# Editing a minibinder, one side chain at a time

The target is Activator of Hsp90 ATPase homologue 1/2-like C-terminal domain-containing protein, from Actinomycetes.

Target sequence: MPSTRVRRTLRAPRERVFRALTDPEAIATWRVPSGMAGAVHEYDARVGGRFRVSLTYDSPDRTGKSGAHTDTYHGYFAQIVPNERVVEVLEFETDDPTMRGEMTMSITLRNTDGGTALTAEHSGLPPGVDPVDNELGWNEALDRLALLVENP

Starting minibinder: NILEEFLRGVARVAAEARSLPELKRELAREMEKFKEALREEIRRIREEGLEDDAASRASLREAGRAYLDFKPFMRRLRARQ

Every structure and change in binding described here is a computational prediction, and none has been checked by experiment.

## 1. K35I

Each design is compared with the reference, the best so far, beginning with the starting sequence. Here isoleucine replaces binder K35, a helix 2 lysine that forms a salt bridge with target D130.

The edit is predicted to weaken binding greatly and is dropped. The complex cannot be modelled reliably, so the lost charge pair is only a plausible cause.

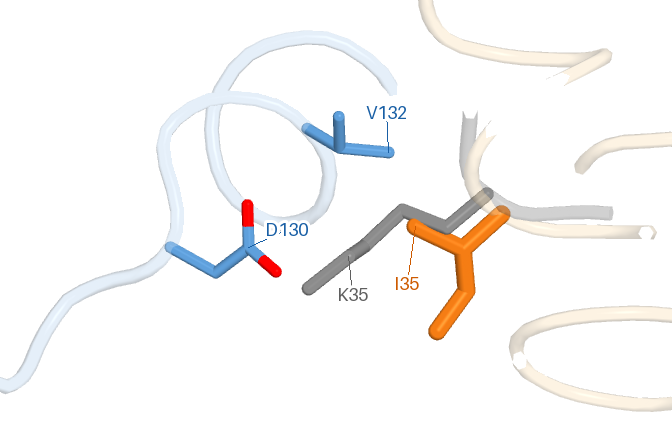
K35I near target D130 and V132, with the old side chain in gray, the new one in orange and target residues in blue. These views use one predicted model apiece and draw its polar contacts as dashes; the text follows the consensus of the predictions, so the two can differ.

## 2. R57E

Binder R57, on helix 3, rests against target R8, putting like charges close together. Glutamate reverses the binder's charge there.

Binding is predicted to weaken sharply, so R57 stays. No trustworthy pose emerges to explain why. One possibility is that the nearby target D143 makes this spot less welcoming to an acid than R8 alone would suggest.

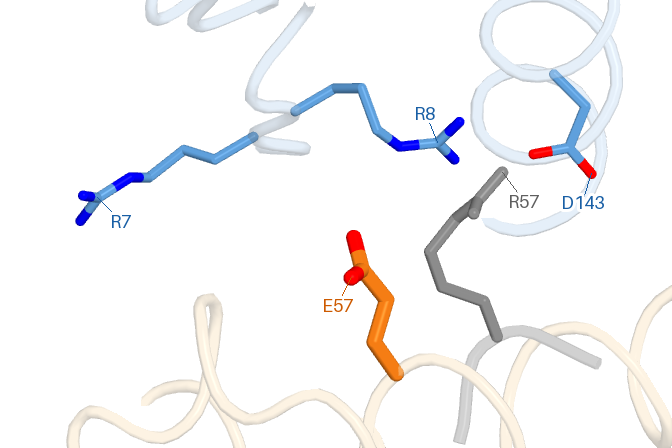
R57E with target R7, R8 and D143.

## 3. R65D

On helix 3, binder R65 makes a salt bridge with target E140 but also lies near the positive target R62. This design substitutes the short, negative aspartate.

The swap is predicted to weaken binding severely and is discarded. D65 sits close to target E140, which probably turns an attraction into a repulsion.

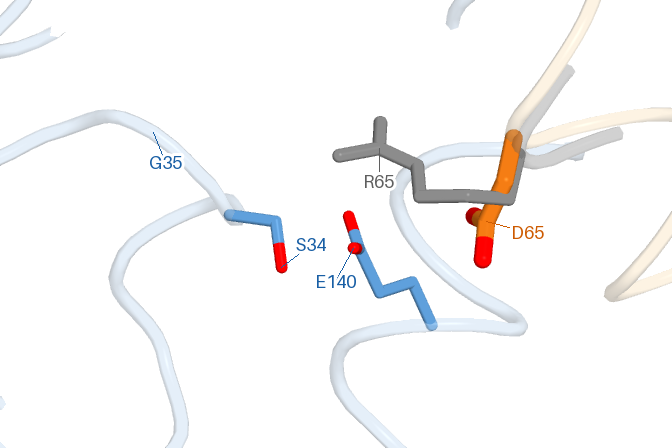
R65D beside target S34, G35 and E140.

## 4. L68F

Binder L68, also on helix 3, leans on target L136. Phenylalanine keeps the position hydrophobic while making it larger and aromatic.

This edit is predicted to strengthen binding, and the design becomes the reference. F68 touches target D133 and G137 as well as L136, and neighboring binder Y67 now meets and hydrogen-bonds to D133. Because glycine has no side chain, G137 may leave a shallow space that a flat ring covers better than leucine.

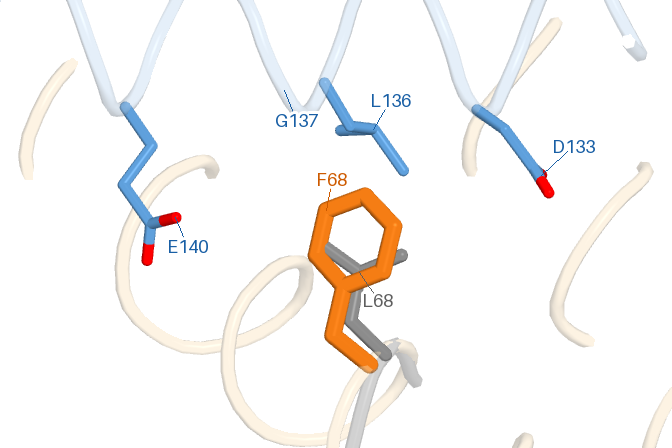
L68F with target D133, L136, G137 and E140.

## 5. G64R

Binder G64, on helix 3, only grazes target L136. Arginine adds a long, charged side chain where there was none.

It is predicted to weaken binding greatly, and glycine stays. R64 reaches target L136 and E140 and forms a salt bridge with D143, but binder L60 loses its contact with L136. The added bulk may disturb hydrophobic packing that is worth more than the new charge pair.

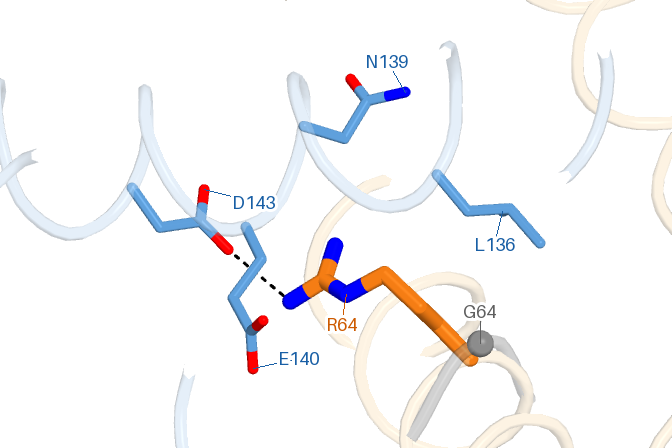
G64R among target L136, N139, E140 and D143.

## 6. K35R

In the reference, binder K35 pairs with target D130 and lies against V132. Arginine offers the same charge on a broader tip.

Binding is predicted to stay about the same, so the reference stands. R35 reproduces lysine's contacts, although binder Y67 loses some packing with target D133. Either positive side chain seems able to serve D130.

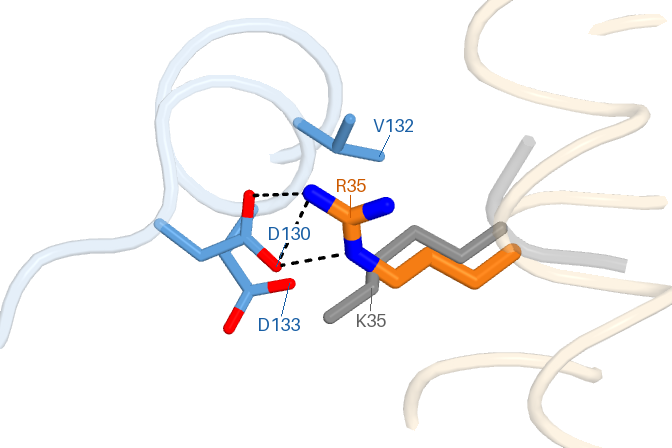
K35R near target D130, V132 and D133.

## 7. P72G

Binder P72, late in helix 3, touches target R62 in the starting model but has no consistent partner in the reference. The edit trades rigid proline for flexible glycine.

The change is predicted to strengthen binding and joins L68F in the reference. G72 has no consistent partner either. Elsewhere, binder K35 settles against target D130, while binder R65 loses its salt bridge to target E140. These shifts do not clearly explain the gain, though removing a proline may let the helix sit more comfortably.

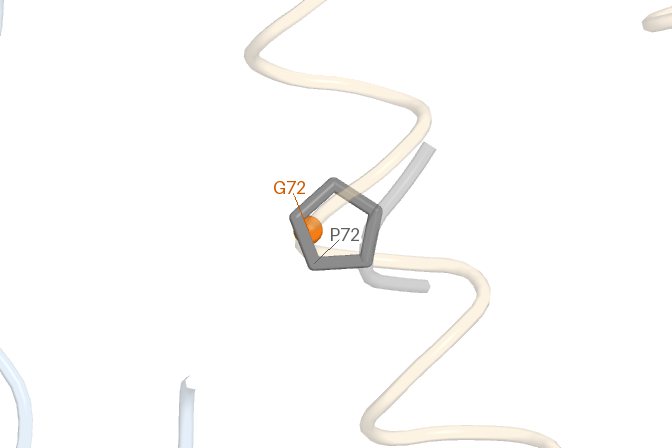
P72G, with no target residue close enough to show.

## 8. G64R

With P72G in place, binder G64 lightly brushes target L136 and E140. Arginine is now tried in this setting.

Again binding is predicted to weaken greatly, and the edit is dropped. R64 contacts target L136, N139 and E140 and pairs with D143, but binder L60 comes away from target L136, and binder F68 from target D133. The repeated loss at L60 suggests that glycine leaves room for its neighbors to reach the target.

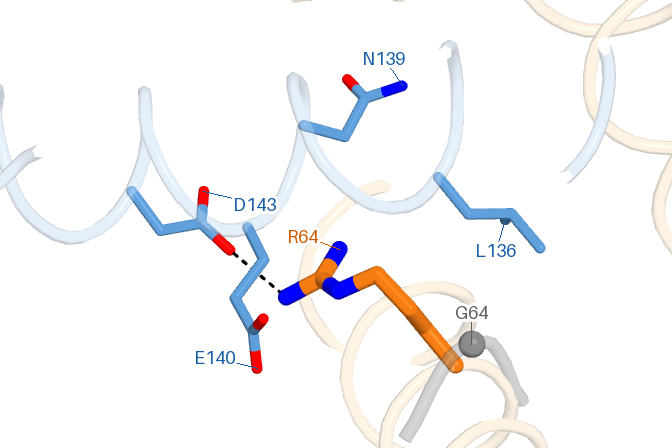
G64R alongside target L136, N139, E140 and D143.

## 9. Y67K

Binder Y67, on helix 3, hydrogen-bonds to target D133 and lies against both D133 and L136. Lysine replaces its ring with a flexible, positive chain.

The edit is predicted to weaken binding sharply, so tyrosine remains. K67 forms a salt bridge with target D133 but gives up the ring's packing. Binder K35 loses its packing too, and binder F68 trades target D133 for target Y57. A charge pair apparently cannot replace a ring that may also steady the surrounding interface.

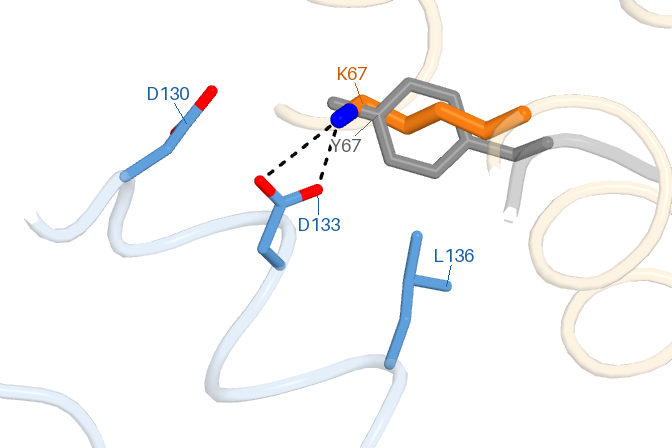
Y67K with target D130, D133 and L136.

## 10. K35R

Binder K35 now nestles against target D130 and V132, still making its salt bridge. This design tests arginine on the current reference.

Predicted binding is essentially unchanged, and lysine is kept. R35 retains the bridge to D130 and the contact with V132, again suggesting that charge matters more here than the shape of the tip.

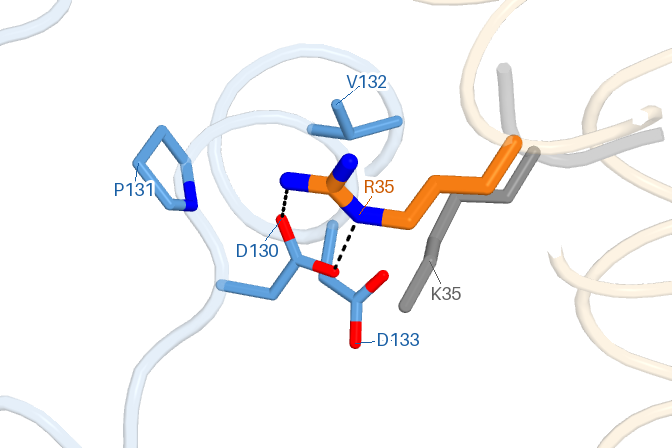
K35R beside target D130, P131, V132 and D133.

## 11. F68H

Binder F68 spans target D133, L136, G137 and E140. Histidine is also aromatic, but smaller and more polar.

Binding is predicted to weaken severely, and F68 stays. H68 merely skims D133, L136 and E140, and binder Y67 loses its hydrogen bond and packing. Binder R57 gains a salt bridge to target D143, which does not appear to compensate. The patch probably needs a fuller, nonpolar ring.

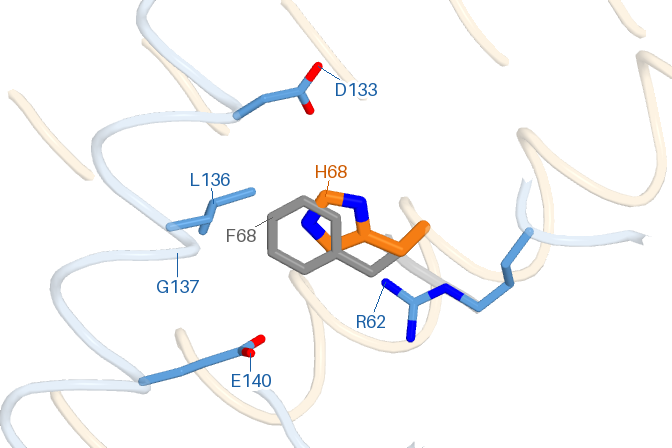
F68H with target R62, D133, L136, G137 and E140.

## 12. R65E

In this reference, binder R65 makes only glancing contact with target S34 and E140. Glutamate reverses its charge.

The edit is predicted to weaken binding and is set aside. E65 is only just in contact with E140, but charges act at a distance, so repulsion is a reasonable explanation, as it is for aspartate at this position.

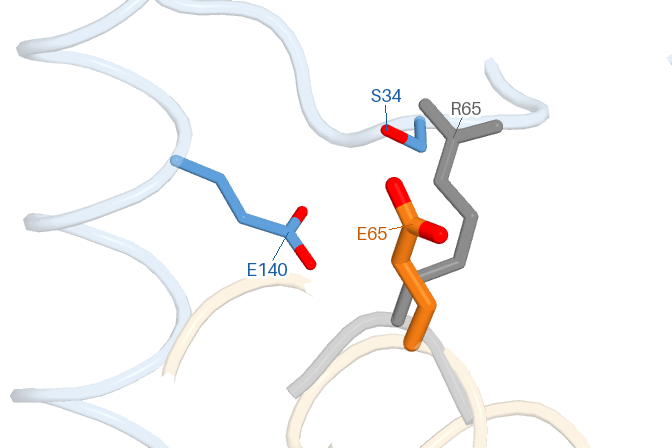
R65E near target S34 and E140.

## 13. I42L

Binder I42, on helix 2, sits against target E135 and L136. Leucine is the same size but branches farther from the backbone.

This swap is predicted to strengthen binding and is carried forward. L42 keeps the same partners, while binder L60 gains contact with target N139 and binder R65 recovers its bridge to target E140. Leucine's shape, or its greater preference for helices, may help seat the binder.

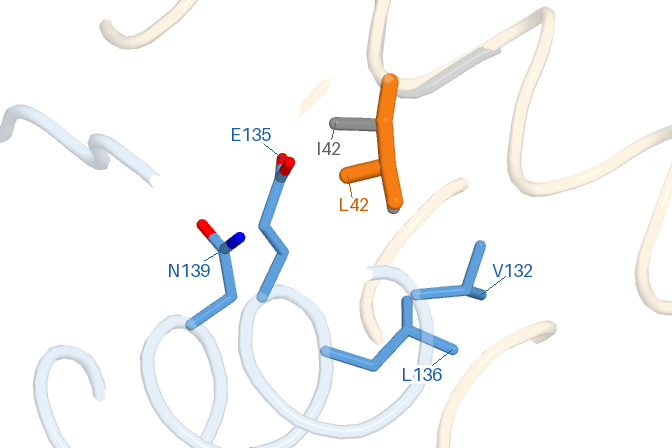
I42L with target V132, E135, L136 and N139.

## 14. F68Y

Binder F68 still covers target D133, L136, G137 and E140. Tyrosine adds a hydroxyl to the ring's tip.

The addition is predicted to weaken binding greatly and is not kept. Y68 hydrogen-bonds to the backbone of D133 and G137, but its close packing shrinks to L136. Accommodating the hydroxyl probably shifts the ring, and stripping water from it may offset the new bonds.

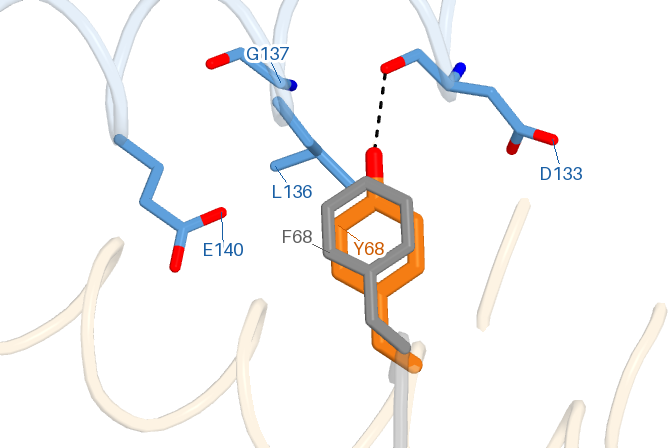
F68Y beside target D133, L136, G137 and E140.

## 15. K35L

Binder K35 bridges to target D130 and touches V132. Leucine offers hydrophobic surface without a charge.

Binding is predicted to weaken, so lysine remains. L35 rests against both target residues but cannot form the salt bridge. Together with the isoleucine and arginine designs, this points to positive charge as the useful feature.

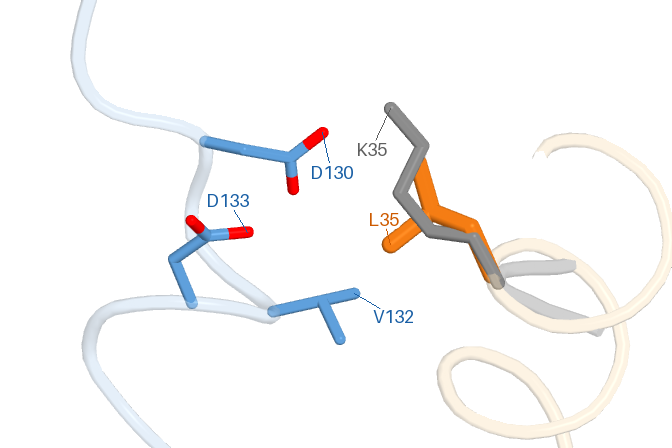
K35L near target D130, V132 and D133.

## 16. E51D

Binder E51, in the loop between helices 2 and 3, lies along target R7 and forms a salt bridge with it. Aspartate shortens the side chain by a carbon.

The edit is predicted to leave binding about the same, and the reference keeps E51. D51 makes the same contacts, perhaps because the loop and the long target arginine can absorb the difference in reach.

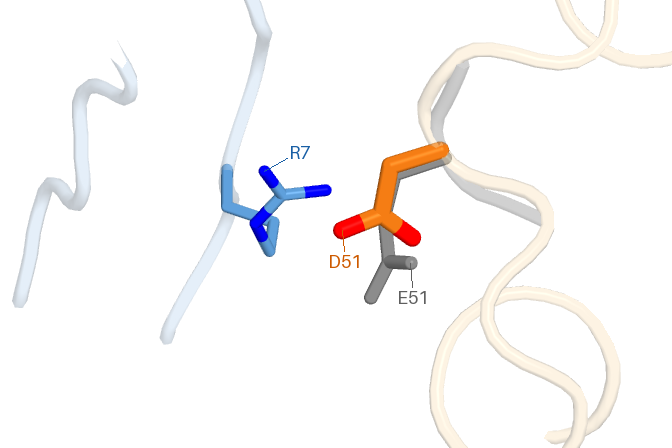
E51D with target R7.

## 17. D52W

In the same loop, binder D52 sits against target T9, hydrogen-bonding to its side chain and backbone. Tryptophan puts a large ring system in its place.

It is predicted to weaken binding sharply, and D52 is retained. W52 finds no lasting partner. Binder E51 also loses its packing with target R7, L60 its contact with target N139, and R65 its bridge to target E140. The aspartate likely anchors the loop, although tryptophan's bulk could add to the damage.

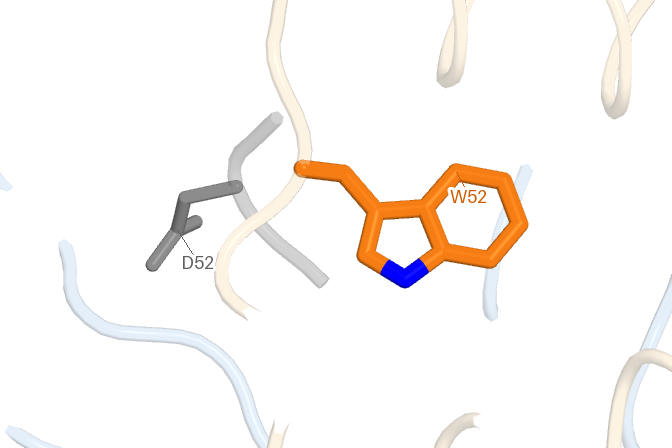
D52W, with the old binder overlaid on the new pose and no target residue close enough to show.

## The final design

The best design carries L68F, P72G and I42L. Together they are predicted to strengthen binding greatly over the start, and the interface is modelled with confidence.

Final sequence: NILEEFLRGVARVAAEARSLPELKRELAREMEKFKEALREELRRIREEGLEDDAASRASLREAGRAYFDFKGFMRRLRARQ

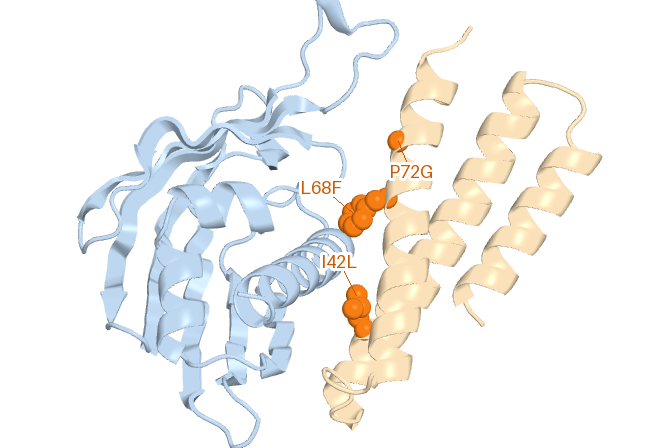
The final complex, with the target in pale blue, the binder in pale orange and the side chains that differ from the start as orange spheres.

## What this target wants from a binder

The predictions favor a snug hydrophobic cluster around target L136, built from binder L42, L60, Y67 and F68. Phenylalanine fares better at 68 than leucine, histidine or tyrosine. Tyrosine at 67 supplies both a ring and a hydrogen bond to target D133, and leucine is preferred to isoleucine at 42. Glycine is favored over arginine at 64 and over proline at 72.

Around that cluster, the models favor complementary charges. Binder position 35 does best with lysine or arginine facing target D130, position 65 with arginine near target E140, and position 57 with arginine near target D143, despite the adjacent target R8. In the loop, either acid at 51 suits target R7, and aspartate at 52 holds target T9. Binder R46, R61 and K71 pair with target E135, D143 and D133, respectively, and binder R39 touches target V132, though no edit tests them.

The predictions argue against acids at binder positions 57 and 65, hydrophobic replacements at 35, polar rings at 68 and bulky side chains at 52 and 64. Above all, they disfavor gaining a salt bridge or hydrogen bond at the expense of the packing around target L136.